# Fitting a minibinder to a bacterial nucleotidyltransferase family protein

This site on a bacterial nucleotidyltransferase family protein mixes aromatic side chains with acidic and basic ones. A binder must cover the greasy surfaces while compensating any charges it cuts off from water. Nothing here has been made or tested: all structures and binding effects are computed.

Target sequence: MVSLTHERVLAIALENATNRALLALLPKLDLPNCMLTAGCLFQTFWNVRSGRAAEWGIKDYDIAYFDEDLSWEAEDRVIARVRDACRHLGVNVEVRNQARVHLWYEAKFGAHYPQLKSVTEGIDRYLINSTCLGVDVVTGELYSTYGLEDLQNDVLSMNARNPQPVLFRRKADSYRERWPWLKVAG

Starting minibinder: LKNLTPAQRKKARKMAKRFIRFLFPDGDSEYSANSAGSLMASGEMTDAELGRRLRLYLRKELQ

Predicted structure:
């Protein structure tokens, strides 16, 4: 059996019309180091794999960028600009400057989080190995922290680079509500 | 958080509003599934802890 490839995951991600629209639109906004990340990628994969509509059950589209201007106001302007540009898509977009995550992560989640140096460092610290995915909006290339084995095997494993057992389990359980065939490791 | 200027107070109000939306999201983005609303419904987050987290958030941005 041929192993799952970056090209195949990208092809599946593009079956989602919202993903296609975002990847066409986001480069025009000229956001620094911008990636479409996480949920909209692996949830599309899970949908297509299980014979569901590509966009089924996807409520949020995660957009990450990296700007050294750490001000709250600069991020707030980017959030507003992206939401205005995406309003016609009728979906919720979550836009975050990855350089600022450490300023709010502990307040939201109760755990320490280091200051990031790139978008990919943020992806590397997502809670679940198979969710550590991103597509560069300029190059169209898929980034994967751990490769694609867990995604291919329908496995939800805790990410050892950000080991948060309680947060991991809640996130994994929330995904299994829509995709109950996913397997939680450990 | 004492002695905020009028500009800092206006910023704090905007930040608190956005943070509340952040705590009670409508979806399940990478950061949403462990929302404060979910934790409060399960009894895992108290009003005092929520207040403490809001103050932590504001402190990191206003100092």
């Amino acid at each position: 059996m041929v192993s799952l490839t970056h090209e195949r995951v990208l092809a599946i991600a593009l079956e989602n019309a919202t993903n296609r629209a975002l990847l066409a639109l986001l480069p025009k906004l000229d956001l620094p180091n911008c990636m479409l990340t996480a949920g909209c990628l692996f949830q599309t994969f899970w949908n297509v794999r299980s014979g569901r509509a590509a966009e089924w059950g996807i409520k949020d589209y995660d957009i990450a960028y990296f700007d050294e201007d750490l001000s709250w106001e600069a991020e707030d302007r980017v959030i507003a600009r992206v939401r205005d540009a995406c309003r016609h898509l009728g979906v919720n977009v979550e836009v975050r400057n990855q350089a600022r995550v450490h300023l709010w992560y502990e307040a939201k989640f109760g755990a320490h989080y280091p200051q990031l140096k790139s978008v990919t460092e943020g992806i590397d610290r997502y809670l679940i190995n198979s969710t550590c995915l991103g597509v560069d909006v300029v190059t169209g290339e898929l980034y994967s922290t751990y490769g694609l084995e867990d995604l291919q095997n329908d496995v939800l494993s805790m990410n050892a680079r950000n080991p948060q057992p309680v947060l991991f389990r809640r996130k994994a359980d929330s995904y299994r509500e829509r995709w109950p065939w996913l397997k939680v490791a450990g | 958080l004492k002695n905020l200027t009028p500009a800092q107070r206006k910023k704090a109000r905007k930040m608190a509003k956005r943070f509340i939306r952040f705590l009670f999201p409508d979806g399940d983005s990478e950061y949403s599934a462990n929302s404060a609303g979910s934790l409060m419904a399960s009894g895992e987050m108290t009003d005092a802890e929520l207040g403490r987290r809001l103050r932590l958030y504001l402190r990191k941005e206003l100092q």

The binder meets the target through its first and third helices and a long loop, with a smaller contribution around its second helix.

## 1. Glu30Pro + Asn34Pro

In the binder's loop, Glu30 touches target Tyr126 and makes backbone hydrogen bonds with target Asp62 and Lys171. Binder Asn34 lies against target Phe109, Leu167 and Arg170. Applied to this binder, the pair is predicted to be highly beneficial for binding, and both are kept.

Pro30 now rests on target Ala38 and Tyr126, and Pro34 on target Arg170. Proline restricts the backbone, so a loop that costs less to order may outweigh the lost hydrogen bonds.

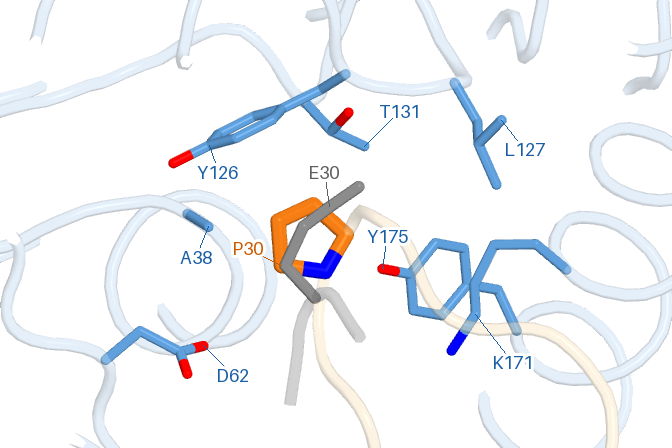
Glu30Pro, with the old side chain gray, the new one orange, and target residues including Ala38 and Tyr126 blue. Here and below, any dashes link polar atoms that lie close in one sampled model; the text follows the consensus of the predictions, so the two can differ.

## 2. Ala33Phe + Tyr57Trp

Loop residue Ala33 touches target Phe109 and Leu167, while third-helix Tyr57 hydrogen-bonds to target Trp72 and leans on target Trp104. Compared with the best design so far, this variant's engagement with the target likely fades, so it is dropped.

Phe33 reaches target Arg170, Lys171 and Ser174. Trp57 meets target Trp104 and Ala107 but lacks the hydrogen bond, a possible cause of the decline.

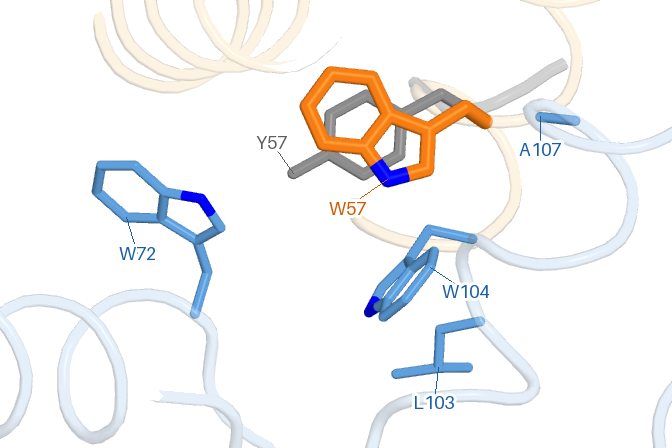
Tyr57Trp beside target Trp72, Trp104 and Ala107.

## 3. Leu23Met + Ala33Phe + Arg52Lys

First-helix Leu23 only grazes target Lys108, Ala33 again starts against target Phe109 and Leu167, and third-helix Arg52 has no lasting target contact. Engineered into the best design so far, these mutations are predicted to tighten binding, and all carry forward.

Met23 settles against target Lys108. Phe33 covers target Arg170, Lys171 and Ser174, where the long basic side chains offer a ring some hydrocarbon surface. No mutation is isolated, but the result casts suspicion on Trp57 in variant 2.

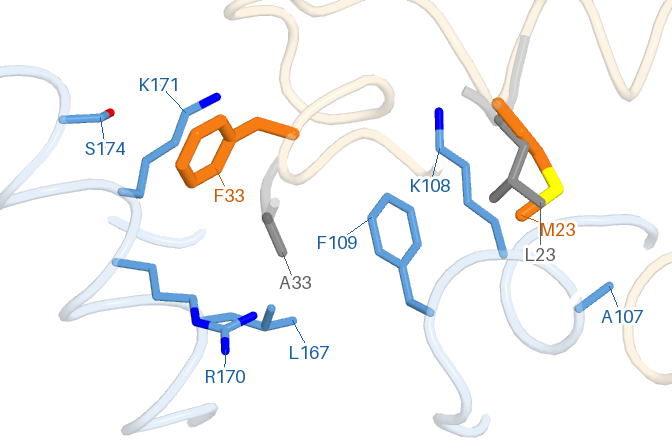
Ala33Phe and Leu23Met with target Lys108, Arg170, Lys171 and Ser174.

## 4. Lys14Tyr + Phe22Ile

On the binder's first helix, Lys14 touches target Trp72, and Phe22 nestles among target Arg96, Trp104 and Lys108. As modelled, the pair renders the binder less sticky toward the target and is set aside.

Tyr14 adds a hydrogen bond to target Asp76, but Ile22 no longer reaches target Arg96. A short, branched side chain probably covers this patch less well than a flat ring.

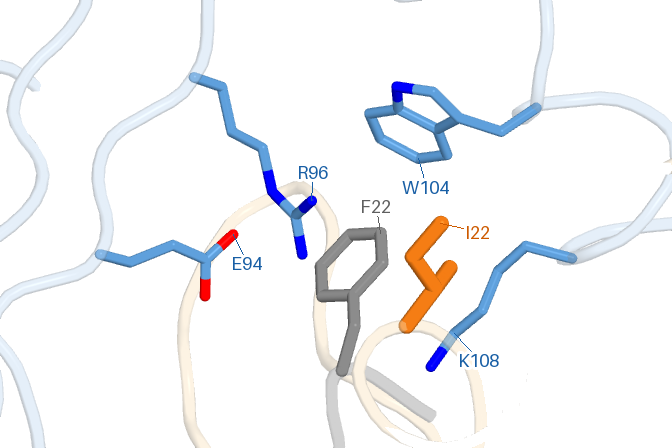
Phe22Ile among target Arg96, Trp104 and Lys108.

## 5. Met15Leu + Arg53Asp

First-helix Met15 rests on target Trp72. Third-helix Arg53 touches target Ala107 and hydrogen-bonds to the backbone of target Lys108. Predicted engagement of the target wanes sharply, and neither mutation is kept.

The binder cannot be placed reliably, so its new contacts are unknown. Aspartate cannot donate arginine's hydrogen bond to a backbone carbonyl, which may matter, although Leu15 could also contribute.

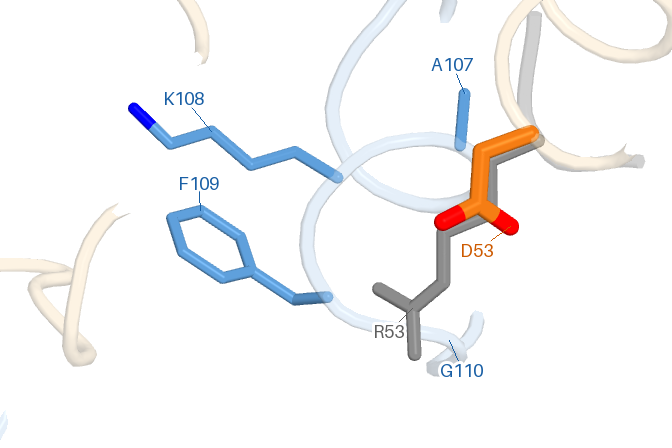
Arg53Asp with target Ala107, Lys108 and Phe109.

## 6. Ser29Asn + Glu44Asp

In the binder's loops, Ser29 hydrogen-bonds with target Asp60, Glu94 and Lys171, and Glu44 forms a salt bridge with target Arg170. These mutations are predicted to be detrimental to binding and are dropped.

Asn29 retains only the backbone bond with target Lys171. Asp44 loses the salt bridge, presumably because it is one carbon shorter. Even conservative swaps can upset polar geometry.

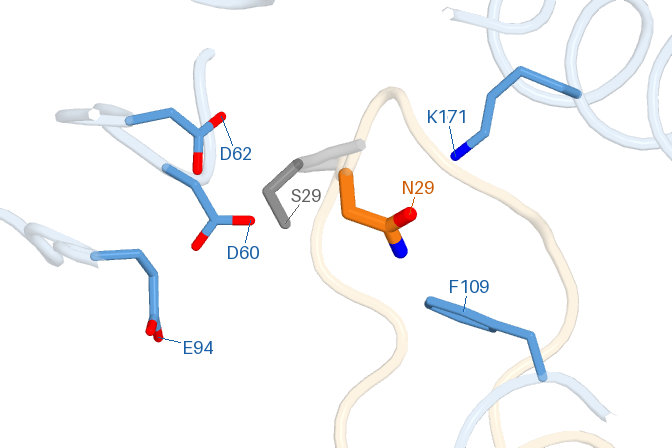
Ser29Asn near target Asp60, Glu94 and Lys171.

## 7. Met15Ile + Phe19Val + Asp28Gly + Leu56Pro

On the binder's helices, Met15 touches target Trp72, Phe19 target Trp104 and Ala107, and Leu56 target Glu106 and Ala107. Loop residue Asp28 pairs with target Arg178 and hydrogen-bonds to target Gln43. This variant's engagement likely fades greatly, and it is discarded.

Ile15 keeps its contact, but Val19 and Pro56 disengage, and Gly28 has only a backbone bond with target Tyr175. Proline may also distort the helix, while glycine may slacken the loop.

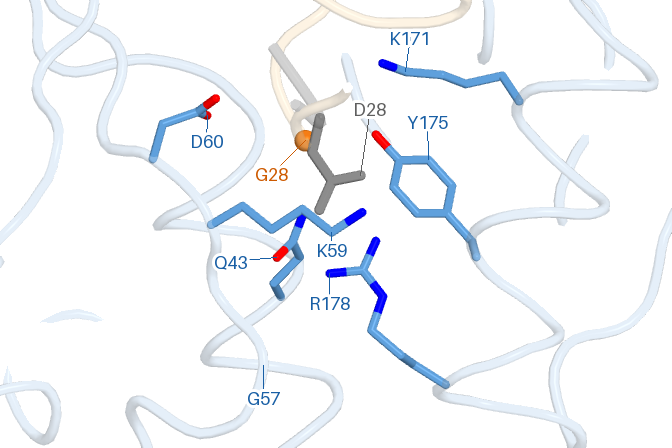
Asp28Gly near target Gln43, Tyr175 and Arg178.

## 8. Phe22Asn + Met23Leu + Leu56Phe + Glu61Asn

Binder Phe22 and Met23 share target Lys108, binder Leu56 touches target Glu106 and Ala107, and third-helix Glu61 pairs with target Arg100. Built into the best design so far, the set is expected to loosen binding and is not retained.

Asn22 and Leu23 lose contact, Phe56 touches only target Ala107, and Asn61 trades the salt bridge for a hydrogen bond. Lost nonpolar coverage is a plausible cost.

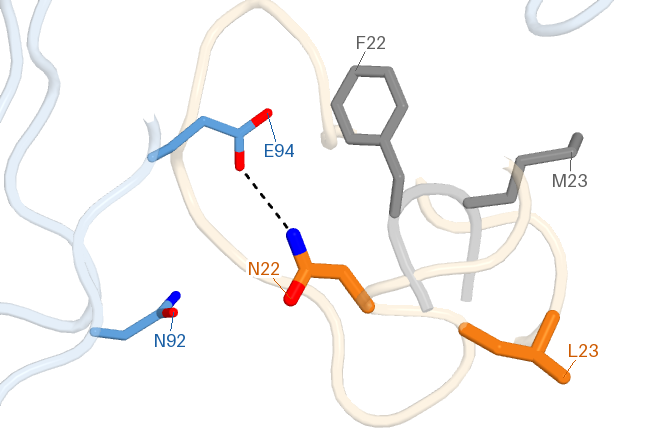
Phe22Asn and Met23Leu with target Asn92 and Glu94, the old binder overlaid on the new pose.

## 9. Pro25Ala + Ser38Glu + Met40Phe + Gly51Ala

Binder Pro25 lies in the loop, Ser38 and Met40 in the second helix, and Gly51 in the third. None consistently touches the target. In the prediction, the set makes the binder stickier, and all four carry forward.

The new residues also stay off the target. Elsewhere, binder Ser32 gains a hydrogen bond to target Glu94, while binder Arg18 loses its salt bridge to target Glu75. These contacts do not explain the gain. A steadier fold might, since alanine suits helices better than glycine does.

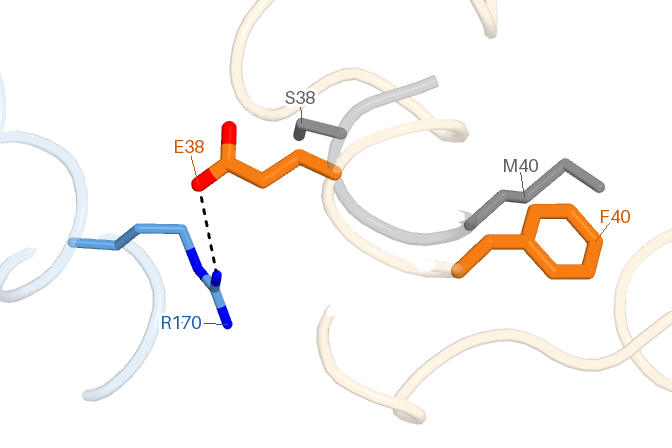
Ser38Glu and Met40Phe with target Arg170.

## 10. Phe33Ile + Leu62Phe

Binder Phe33 covers target Arg170, Lys171 and Ser174, whereas Leu62, at the end of the third helix, has no regular target partner. Computed engagement wanes markedly, so the pair is dropped.

Ile33 merely brushes target Phe109 and Arg170, and Phe62 remains unengaged. Losing the ring at position 33 is the most visible explanation, though an indirect effect of Phe62 is possible.

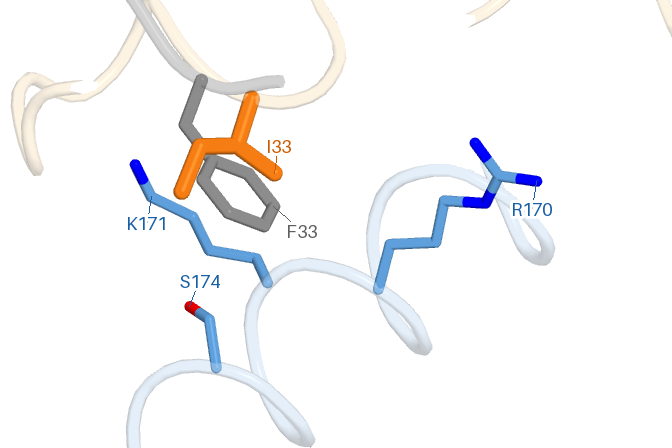
Phe33Ile beside target Arg170, Lys171 and Ser174.

## 11. Lys11Leu + Arg18Lys + Glu61Lys

On the binder's helices, Lys11, Arg18 and Glu61 form salt bridges with target Glu73, Asp76 and Arg100, respectively. Applied together, the mutations are predicted to be highly detrimental to binding and are discarded.

Lys18 preserves its bridge, but Leu11 loses contact and Lys61 lies against target Trp72 instead. Removing one charge and reversing another probably spoils the electrostatic match.

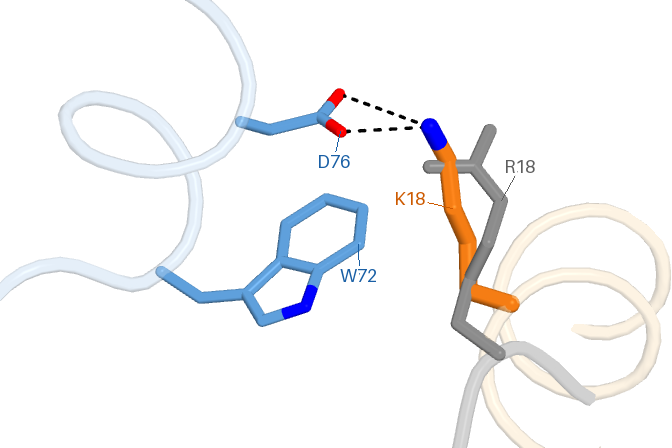
Arg18Lys beside target Trp72 and Asp76.

## 12. Phe22Glu + Tyr57Trp

Binder Phe22 sits among target Arg96, Trp104 and Lys108, and binder Tyr57 hydrogen-bonds to target Trp72. This variant's predicted engagement fades, and the best design so far stands.

Glu22 gains a salt bridge to target Arg96 but leaves target Trp104, and Trp57 again lacks the hydrogen bond. The new charge pair apparently cannot repay these losses.

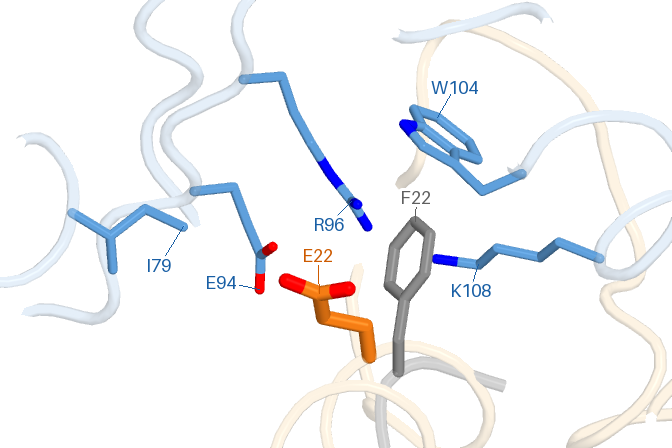
Phe22Glu among target Arg96, Trp104 and Lys108.

## 13. Gly37Ser + Leu62Phe

Neither Gly37, in the binder's second helix, nor Leu62, in its third, holds a persistent target contact. Introduced into the best design so far, the pair loosens modelled binding and is left behind.

Both positions stay off the target, yet binder Ser29 loses its hydrogen bonds with target Asp60 and Glu94. The cause is unclear: Ser37 may shift the nearby loop, or Phe62, shared with variant 10, may be unfavorable itself.

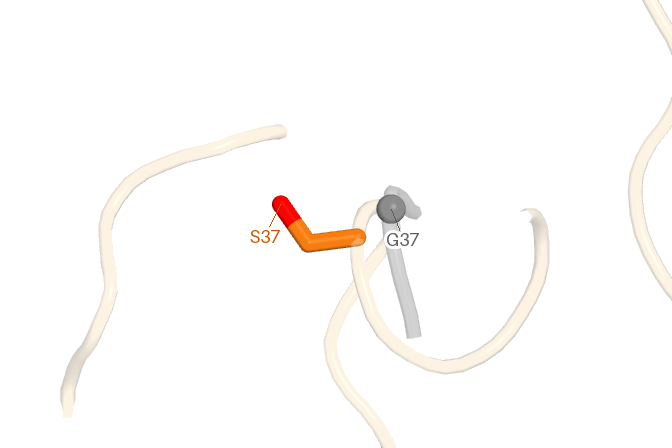
Gly37Ser, with no target residue near enough to draw.

## 14. Phe22Asn + Ser29Lys + Glu38Asp + Arg53Trp

Binder Phe22 lies on the patch around target Trp104, and binder Ser29 bonds with target Asp60, Glu94 and Lys171. Binder Glu38 has no settled partner, while Arg53 meets target Ala107 and Lys108. As computed, the set renders the binder far less sticky and is dropped.

Lys29 forms salt bridges with target Asp60, Asp62 and Glu94, but Asn22 scarcely reaches the target. Trp53 spreads over target Ala107, Phe109 and Gly110 without arginine's hydrogen bond. Those losses, and perhaps the cost of stripping water from charges, seem to dominate.

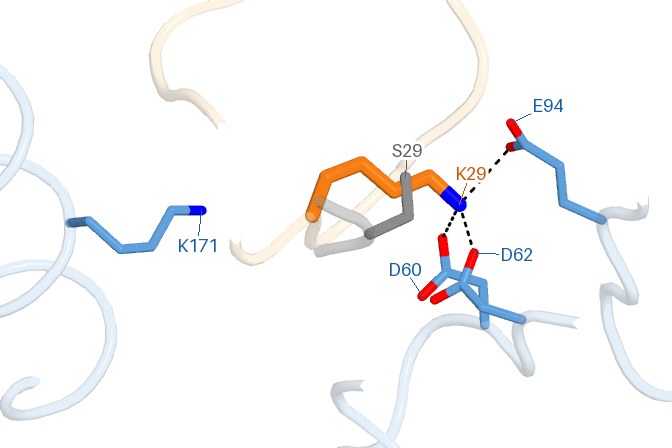
Ser29Lys near target Asp60, Asp62 and Glu94.

## 15. Pro30Ser + Arg53Lys

Binder Pro30 rests on target Ala38 and Tyr126, and binder Arg53 bonds to the backbone of target Lys108. Predicted engagement persists essentially unchanged, and the pair is not adopted.

Ser30 stays against target Tyr126 and hydrogen-bonds to the backbone of target Leu127, possibly offsetting lost rigidity. Lys53 bonds to the backbones of target Ala107 and Lys108, apparently filling arginine's role.

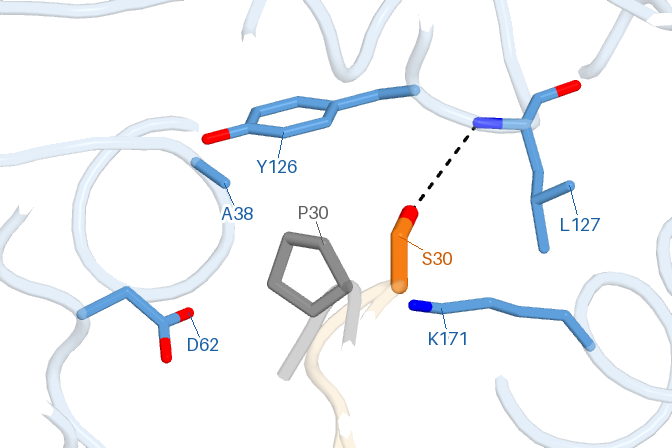
Pro30Ser beside target Ala38, Tyr126 and Leu127.

## What this target wants

The best design overall is variant 9, predicted to bind far better than the start. It carries Leu23Met + Pro25Ala + Glu30Pro + Ala33Phe + Asn34Pro + Ser38Glu + Met40Phe + Gly51Ala + Arg52Lys.

Final sequence: LKNLTPAQRKKARKMAKRFIRFMFADGDSPYSFPSAGELFASGEMTDAELAKRLRLYLRKELQ

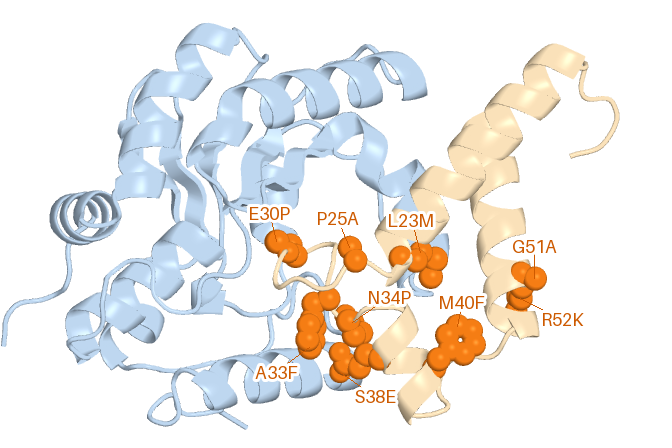
The final complex, with the target pale blue, the binder pale orange and the changed side chains as orange spheres.

Because the mutations come in groups, preferences at single positions are inferences. The predictions favor aromatic rings on the binder: Phe22, the unmutated Tyr31 and the hydrogen-bonding Tyr57 around target Trp104, and Phe33 against target Arg170 and Lys171. Nonpolar binder Phe19 and Leu56 cover target Ala107.

In the binder's loop, they favor a small polar Ser29 and prolines at 30 and 34, though serine appears tolerable at 30. Binder position 53 suits a long, positive hydrogen-bond donor. Positive binder residues at 11 and 18 complement target Glu73 and Asp76, while acidic ones at 28, 44 and 61 complement target Arg178, Arg170 and Arg100.

The predictions disfavor giving up the binder's rings at 22 and 33, enlarging Tyr57 to tryptophan, breaking those charge pairs, or putting proline in the third helix. Extra salt bridges do not rescue variants that lose aromatic packing, and positions away from the interface can shift predicted binding in either direction.